# Editing a nanobody against a DUF1499 protein

The starting design is a 120-residue nanobody that sits along a helix of a DUF1499 domain-containing protein from a Nitrospirales bacterium. All structures and outcomes here are computed predictions, judged at the interface, and none has been measured.

Target sequence: MKAKTSFHDALPPCPDRPNCVSSQATDSSHFIEPIQFPGSPADAWAVLKFALQSLPRTRVIEESGWYLRAEVKSRVFGFIDDVEFLLDVQKGVIHVRSASRIGYGDLGVNRNRIEHVRKMFR

Starting nanobody: QVQLQESGGGLVQAGGSLRLSCAASGSTSGIILMGWYRQAPGKQRELVAAILRNGWTIYANSVKGRFTISRDNAANTVYLQMNSLKPEDTAVYYCNVAVLIREPTLKNYWGQGTQVTVSS

The two are predicted to dock like this:
Amino acid sequence: MKAKTSFHDALPPCPDRPNCVSSQATDSSHFIEPIQFPGSPADAWAVLKFALQSLPRTRVIEESGWYLRAEVKSRVFGFIDDVEFLLDVQKGVIHVRSASRIGYGDLGVNRNRIEHVRKMFR
Amino acid sequence: QVQLQESGGGLVQAGGSLRLSCAASGSTSGIILMGWYRQAPGKQRELVAAILRNGWTIYANSVKGRFTISRDNAANTVYLQMNSLKPEDTAVYYCNVAVLIREPTLKNYWGQGTQVTVSS
Repeated sequence: MKAKTSFHDALPPCPDRPNCVSSQATDSSHFIEPIQFPGSPADAWAVLKFALQSLPRTRVIEESGWYLRAEVKSRVFGFIDDVEFLLDVQKGVIHVRSASRIGYGDLGVNRNRIEHVRKMFR
Repeated sequence: QVQLQESGGGLVQAGGSLRLSCAASGSTSGIILMGWYRQAPGKQRELVAAILRNGWTIYANSVKGRFTISRDNAANTVYLQMNSLKPEDTAVYYCNVAVLIREPTLKNYWGQGTQVTVSS
């Protein structure tokens, strides 16, 4: 019997390029810690959405349950990064993925973005 | 279903203080976050501060140590005490509340905005 899979039970894996970080990656080069939060999942979700509404050039394009995906455009060339969040209620963390759509490297932008968001939860 | 009434803006000299208020009315039992954003001409809206129902506070780095957010849960009112004001604090300040409709669904409500102008 095949296990049923759901798009929002896990975040997509990182491609084999140094322009993606994921808290669900198993390799150290793509790995980033999930976001820890105090309080309830609903409190944390409110904080996340509060923080994202003020990020420059950021647009939430999908939200379903404990999942959220936003597009982030670079200031100069309009390159697009995808940033995704999935709150795991059982583990009490927000899983994250931040990845560039094109190119090979990102000068650490995707990792820095996640660390910036993490600071809102301290 | 939530109405927001902002007050307390105005003109102040650099170094001065202002206190903003935002009172929520209507269906307020599900409010879990109350906060403030600001937007200066030609700039993107940025977070300023927020406070959750459990007292957890969040501040933008640019205002830490100068601004204090607080809330009166019985009155469903959030306050922003703004001290040591600088010309770069000049903006329209918007109250925002997040209401938990049904977990995990949140709905945000926005105030009309109040102008804060800091002259040098």

Numbering runs sequentially along each chain, with no antibody scheme. The binder's Leu33, Tyr37, Leu47 and Ala50 gather around the target's Phe50, and Tyr37 also hydrogen-bonds to the target's Gln53. From CDR2, Leu52, Trp56 and Ile58 cover the target's Val47, while Arg53 forms a salt bridge with its Asp43. CDR1 and CDR3 share the target's Ala42 and Ala46, and CDR3 continues to a target loop at Trp66. Every edit below is made to the binder.

## 1. Trp56→Asn/Pro104→Ser/Asn108→Gln

Trp56 rests on the target's Pro38, Val47 and Phe121, Pro104 meets its Gly65 and Trp66, and Asn108 grazes its Lys49 and Gln53. Is changing all three favourable or unfavourable?

Strongly unfavourable, by prediction, so the starting design stays. The variant has no reliable placement on the target. Trading two rings for small polar groups plausibly costs nonpolar contact, but no single edit can be blamed.

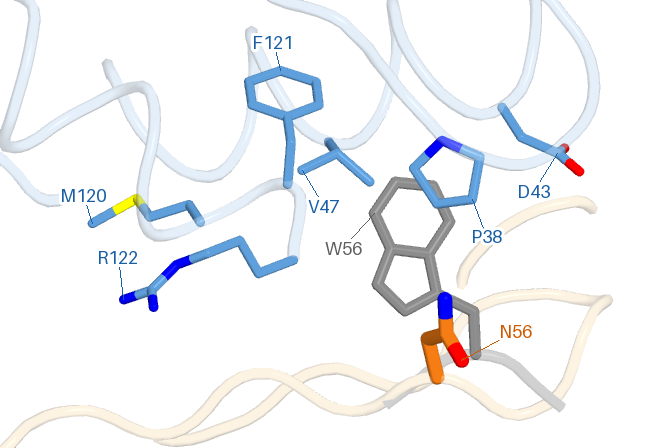
Trp56→Asn, with the old side chain in gray, the new one in orange, and target residues including Pro38, Val47 and Phe121 in blue. Throughout, dashed lines are the polar contacts of just the one model drawn; the text counts only contacts that most of the models share.

## 2. Trp56→Arg

Here only the CDR2 tryptophan changes, again from its place on the target's Pro38, Val47 and Phe121. Should arginine bind worse?

No, it is predicted to bind better, and this becomes the best design so far. Arg56 gives up Val47 but keeps Pro38 and Phe121, and it hydrogen-bonds to the target backbone at Met120, Phe121 and Arg122. Its long stem probably preserves some packing while its charged tip reaches exposed carbonyls at the end of the chain.

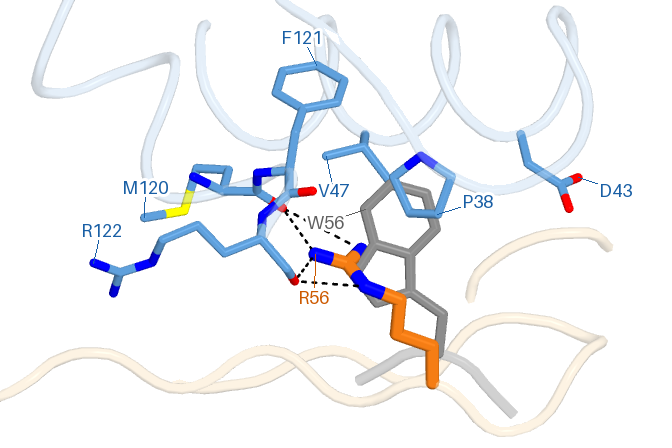
Trp56→Arg beside the target's Pro38, Val47, Met120, Phe121 and Arg122.

## 3. Gly35→Ile/Asn96→Ser/Leu106→Glu

Gly35 and Asn96 just brush the target's Phe50, with Asn96 also near its Gln53. Leu106 lies against the target's Trp45 and Ala46. Should we worry about editing them?

Yes, binding is predicted to worsen sharply, and the complex cannot be modelled with confidence. Isoleucine may crowd a spot where glycine needs almost no room, or glutamate may bring charge onto a nonpolar patch.

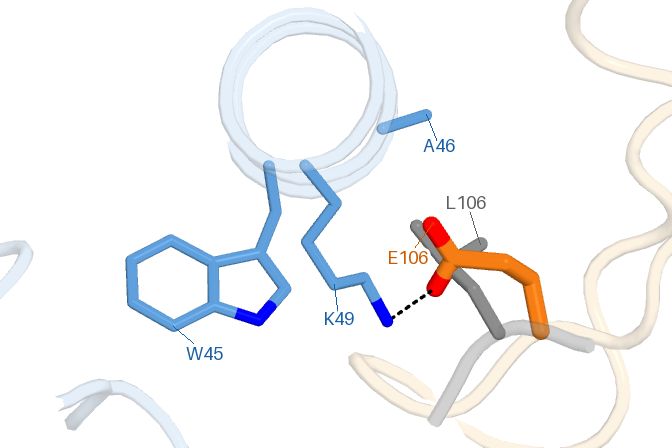
Leu106→Glu beside the target's Trp45, Ala46 and Lys49.

## 4. Leu33→Phe

In the best design so far, Leu33 of CDR1 nestles among the target's Ala46, Val47 and Phe50. Does phenylalanine raise, lower or preserve binding?

It lowers predicted binding greatly, leaving no dependable pose. Both residues are hydrophobic, so the likely problem is shape: a rigid ring may not fit where leucine does.

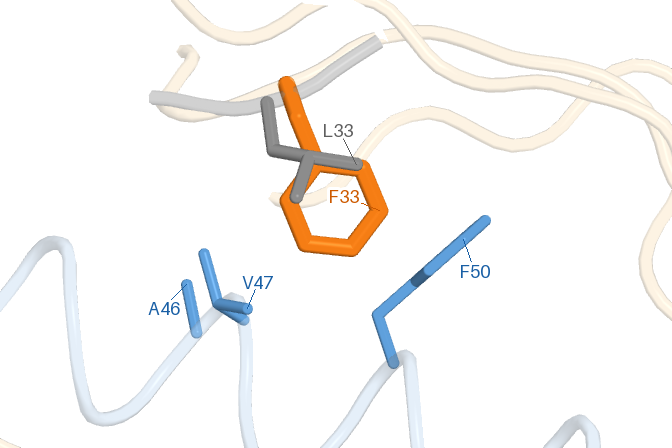
Leu33→Phe beside the target's Ala46, Val47 and Phe50.

## 5. Met34→Arg

Met34, next along CDR1, has no lasting contact with the target. Would arginine make the nanobody bind any differently?

No, the prediction is essentially unchanged, and the best design so far keeps methionine. Arg34 makes no stable contact either, which suggests that this side chain points away from the interface.

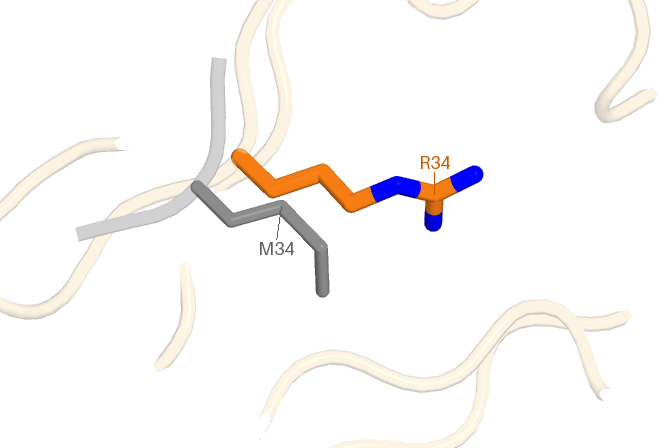
Met34→Arg, with no target residue close enough to be drawn.

## 6. Arg56→Ile

Arg56 touches the target's Pro38 and Phe121 and hydrogen-bonds to its backbone from Met120 to Arg122. Is isoleucine favourable or unfavourable here?

It is predicted to be very unfavourable. Ile56 retains only Pro38. It cannot form side-chain hydrogen bonds and seems too short to span the surface that either arginine or tryptophan covers.

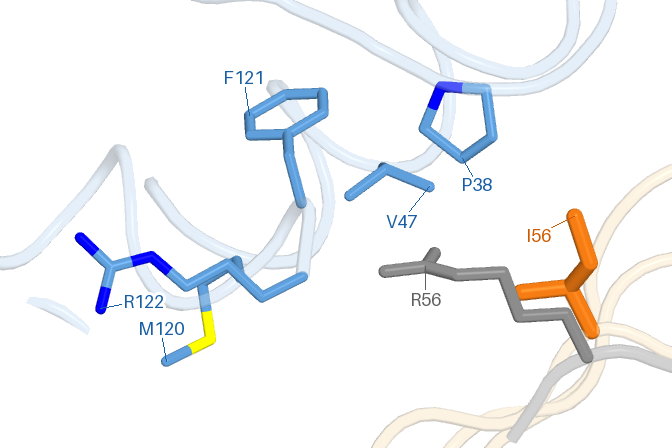
Arg56→Ile beside the target's Pro38, Val47, Met120, Phe121 and Arg122.

## 7. Leu100→Thr

Leu100 in CDR3 leans on the target's Ala42. Should a threonine variant bind worse than the best design so far?

Yes, much worse in the model. Thr100 has no consistent target contact, and Arg56 loses its hydrogen bond to the target's Met120. Alanine protrudes very little, so covering it probably takes a longer nonpolar side chain than threonine's.

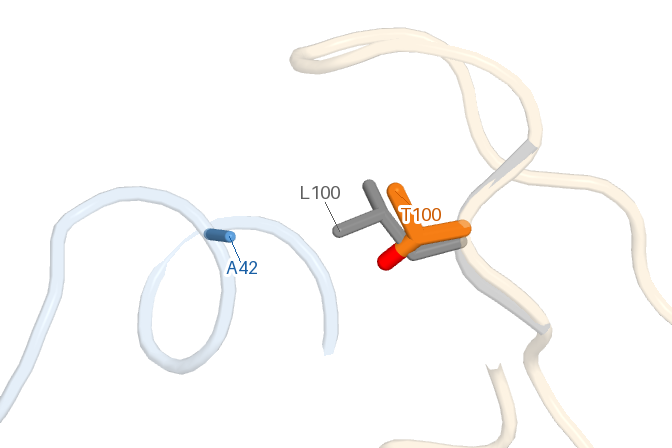
Leu100→Thr beside the target's Ala42.

## 8. Met34→Arg/Arg56→Trp/Ala98→Phe

Neither Met34 nor CDR3's Ala98 has a steady hold on the target, while Arg56 engages its Pro38 and its last residues, Met120 to Arg122. Is this combination cause for concern?

No, predicted binding improves greatly, and all three edits carry forward in the new best design so far. Phe98 lies across the target's Ala46, Lys49, Phe50 and Gln53. Trp56 regains Val47 but lacks arginine's backbone bonds, and Arg34 still makes no stable contact.

Earlier, Arg34 looked neutral and tryptophan trailed arginine at position 56. That points to Phe98, which probably fills a gap over the helix, although this variant alone cannot establish it.

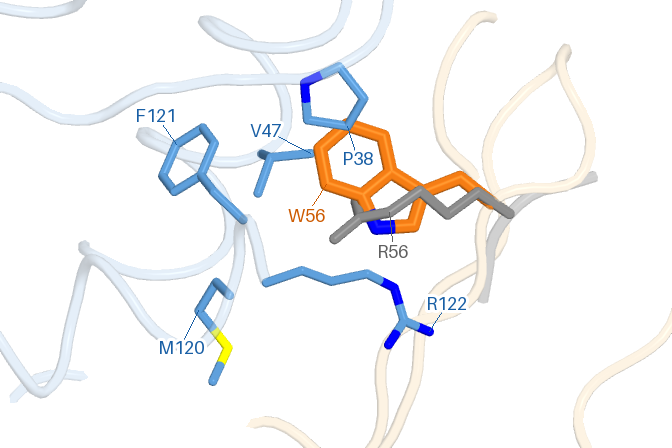
Arg56→Trp beside the target's Pro38, Val47, Met120, Phe121 and Arg122.

## 9. Leu100→Tyr

Leu100 still sits on the target's Ala42. Does tyrosine raise, lower or preserve binding?

It lowers predicted binding substantially. Tyr100 keeps the Ala42 contact, the binder's Glu103 loses its own, and the binder's Asn54 gains a hydrogen bond to the target's Asp43. These changes do not clearly explain so large a drop. Together with the threonine result, they suggest a site suited to leucine's size and shape.

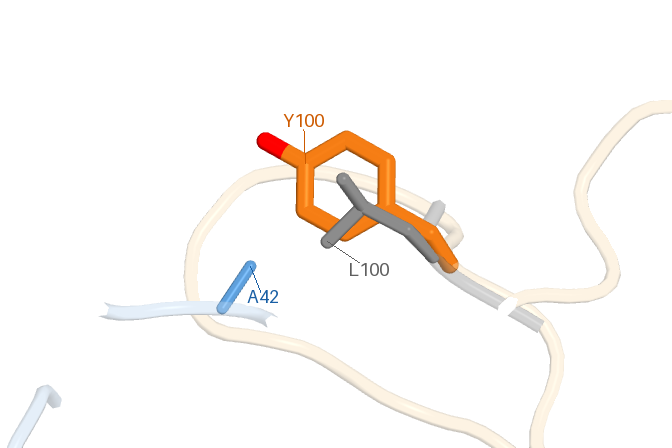
Leu100→Tyr beside the target's Ala42.

## 10. Ile32→Asn

Ile32 in CDR1 covers the target's Ala42 and Ala46. Would asparagine bind any differently?

Yes, far more weakly by prediction. Asn32 leaves the alanines and hydrogen-bonds to the target's Asp43, as does the binder's Asn54, while Asn96 bonds to the target's Gln53. Meanwhile the binder's Arg53 loses its salt bridge and Phe98 slips off Ala46. The new hydrogen bonds apparently cannot repay the lost packing and charge pairing.

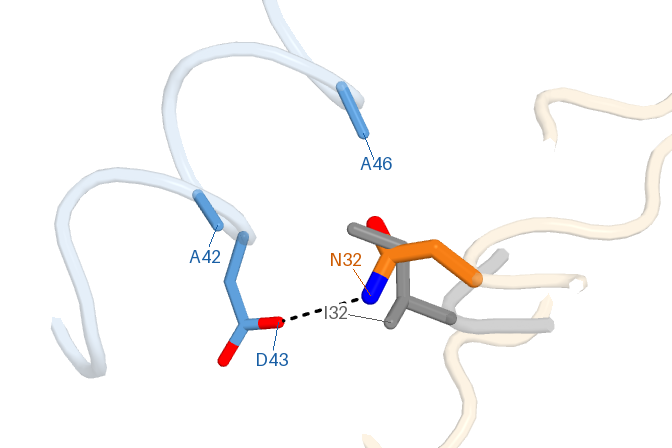
Ile32→Asn beside the target's Ala42, Asp43 and Ala46.

## 11. Phe98→Ala

Phe98 spans the target's Ala46, Lys49, Phe50 and Gln53. Is returning it to alanine favourable or unfavourable?

Strongly unfavourable in the prediction. Ala98 makes no lasting contact, the binder's Arg45 and Asn108 lose their hydrogen bonds to the target's Gln53, and Leu106 leaves the target's Trp45. This single edit isolates the contribution of Phe98, which seems both to cover the helix and to steady the surrounding contacts.

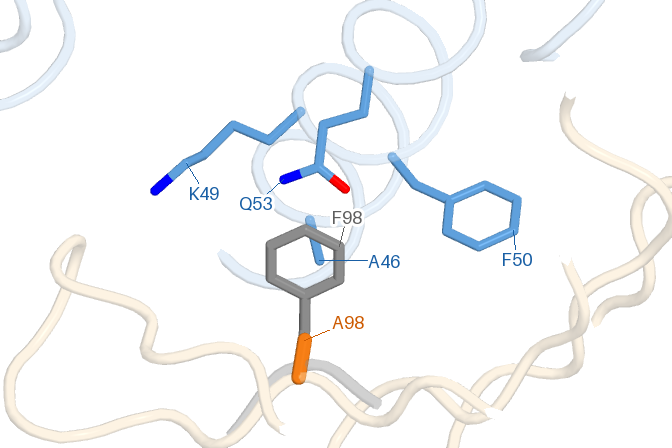
Phe98→Ala beside the target's Ala46, Lys49, Phe50 and Gln53.

## 12. Ile32→Leu/Trp56→His/Phe98→Ala

Ile32 meets the target's Ala42 and Ala46, Trp56 its Pro38, Val47 and Phe121, and Phe98 the helix around its Phe50. Should this variant bind worse?

Yes, it is expected to bind far worse. Leu32 keeps both alanines, but His56 touches only the target's Arg122 and Ala98 has no steady partner. In the framework, Leu47 takes over the target's Ser54 from Tyr37, while Gln44 loses the target's Pro56 and Arg45 its hydrogen bond. Removing Phe98 is costly by itself, so the other edits cannot be judged.

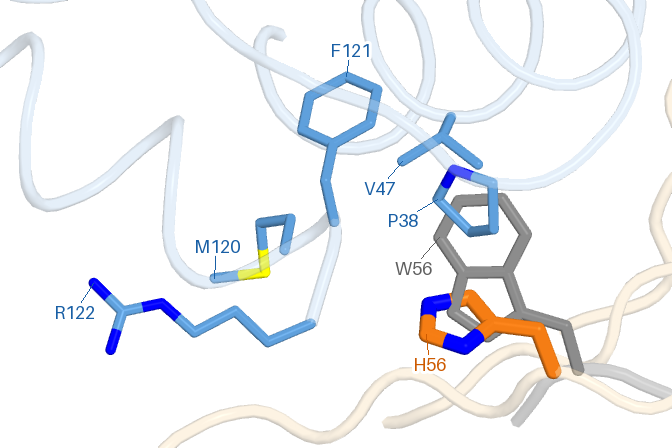
Trp56→His beside the target's Pro38, Val47, Phe121 and Arg122.

## 13. Gly35→Gln/Pro104→Ile/Leu106→Thr

Gly35 skims the target's Phe50, Pro104 rests on its Gly65 and Trp66, and Leu106 on its Trp45 and Ala46. Should we fear for binding?

Yes, a large loss is predicted, with no trustworthy pose. Crowding at position 35, a looser CDR3 without proline, or shorter reach at 106 could each contribute.

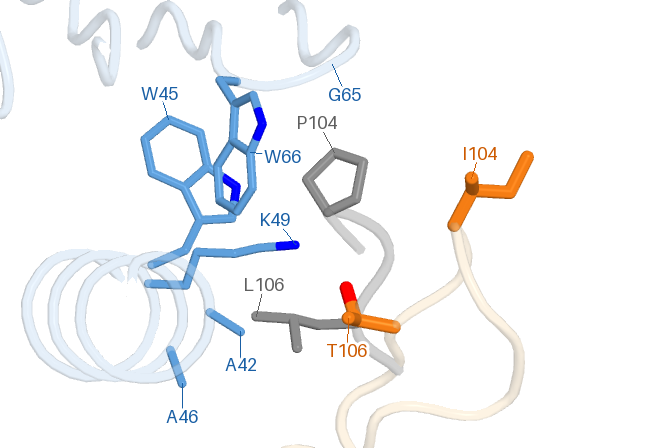
Pro104→Ile/Leu106→Thr laid onto the earlier design's pose, beside the target's Trp45, Ala46, Gly65 and Trp66.

## 14. Leu52→Tyr/Phe98→Leu/Asn108→Leu

Leu52 touches the target's Asp43 and Val47, Phe98 lies along its helix from Ala46 to Gln53, and Asn108 hydrogen-bonds to that glutamine. Do these edits raise, lower or preserve binding?

They lower predicted binding steeply, and the nanobody's position becomes uncertain. Tyr52 adds bulk, Leu98 offers less surface and Leu108 has no side-chain group for hydrogen bonding, but their effects cannot be separated.

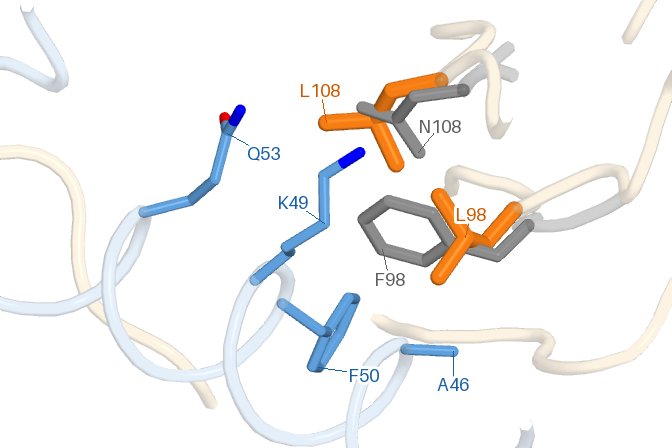
Phe98→Leu/Asn108→Leu beside the target's Ala46, Lys49, Phe50 and Gln53.

## 15. Ala50→Thr

The binder's Ala50, in CDR2, sits against the target's Phe50. Would threonine make any difference?

Yes, modelled binding is much weaker. Thr50 still touches Phe50, and the binder's Ile58 even gains a contact with the target's Met120, so the contacts leave the loss unexplained. A branched, polar side chain may simply sit poorly so close to the ring.

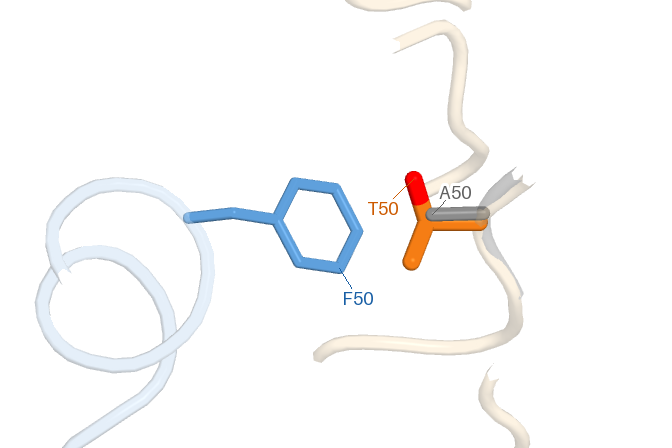
Ala50→Thr beside the target's Phe50.

## 16. Ile58→Thr/Leu100→Pro/Asn108→Ser

Ile58 rests on the target's Val47, Leu100 on its Ala42, and Asn108 bonds to its Gln53. Is this set favourable or unfavourable?

It is computed to be highly unfavourable. Thr58 trades Val47 for a hydrogen bond to the target's Met120 backbone, Pro100 loses steady contact, and Ser108 keeps the Gln53 bond. Elsewhere, Leu47 gains the target's Ala51 and Asn96 bonds to Gln53, but Phe98 and Glu103 come off Ala46 and Ala42. Lost nonpolar cover is a plausible cause, though no edit is isolated.

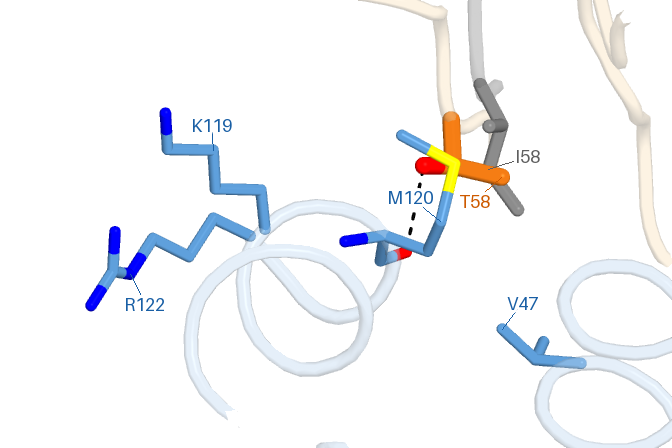
Ile58→Thr beside the target's Val47, Lys119, Met120 and Arg122.

## 17. Ile32→Phe/Asn54→Phe/Leu106→Glu

Ile32 covers the target's Ala42 and Ala46, Asn54 lightly touches its Gly39 and Asp43, and Leu106 meets its Trp45 and Ala46. Should this variant bind worse than the best design so far?

Yes, predicted binding is far worse, and no convincing pose emerges. The rings may crowd the start of the helix, or Glu106 may suit its nonpolar neighbours poorly. Glu106 also appears in variant 3, but is never tested alone.

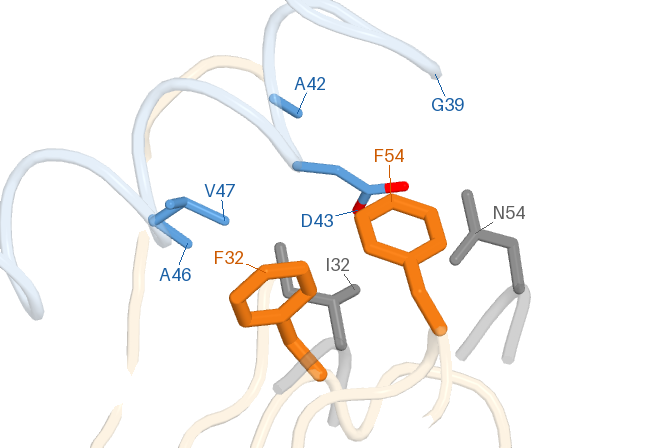
Ile32→Phe/Asn54→Phe beside the target's Gly39, Ala42, Asp43, Ala46 and Val47.

## What this target wants

The best design overall is variant 8, which has a confidently modelled interface and is predicted to bind far better than the start. It differs only by Met34→Arg/Ala98→Phe, since position 56 is back to tryptophan.

Final nanobody: QVQLQESGGGLVQAGGSLRLSCAASGSTSGIILRGWYRQAPGKQRELVAAILRNGWTIYANSVKGRFTISRDNAANTVYLQMNSLKPEDTAVYYCNVFVLIREPTLKNYWGQGTQVTVSS

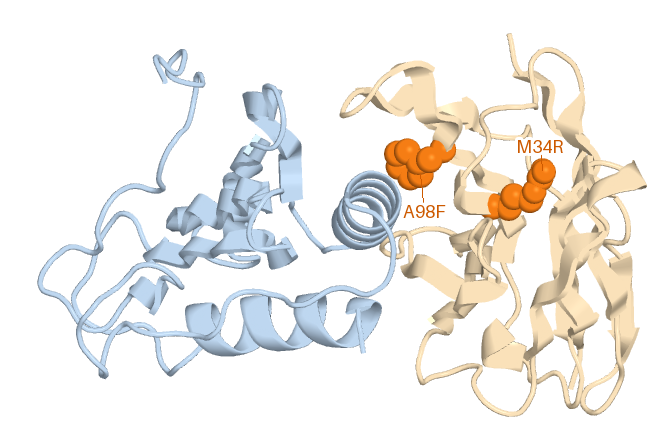
The whole final complex, with the target in pale blue, the binder in pale orange and the side chains that differ from the start as orange spheres.

The predictions favour close nonpolar cover of the target's helix face at Ala42, Ala46, Val47 and Phe50. The clearest gain comes from a large aromatic side chain, phenylalanine, at binder position 98. Around it, they favour aliphatic side chains of the existing size: Ile32, Leu33, Leu100 and the small Ala50. Position 34 appears to matter little.

Binder position 56 seems to need reach, from the target's Pro38 to its Phe121. Arginine is predicted to beat tryptophan in the starting design, but is untested alongside Phe98. The binder's Arg53 pairs with the target's Asp43, while Tyr37, Arg45 and Asn108 hydrogen-bond to its Gln53. These positions, like Leu52, Ile58, Pro104 and Leu106, are never edited alone, so the case for keeping them is less direct.

The predictions argue against shrinking positions 56 or 98, placing rings at 33 or 100, and putting polar side chains at 32, 50 or 100. On this surface, an added hydrogen bond does not appear to be worth giving up well-fitted nonpolar cover of the helix.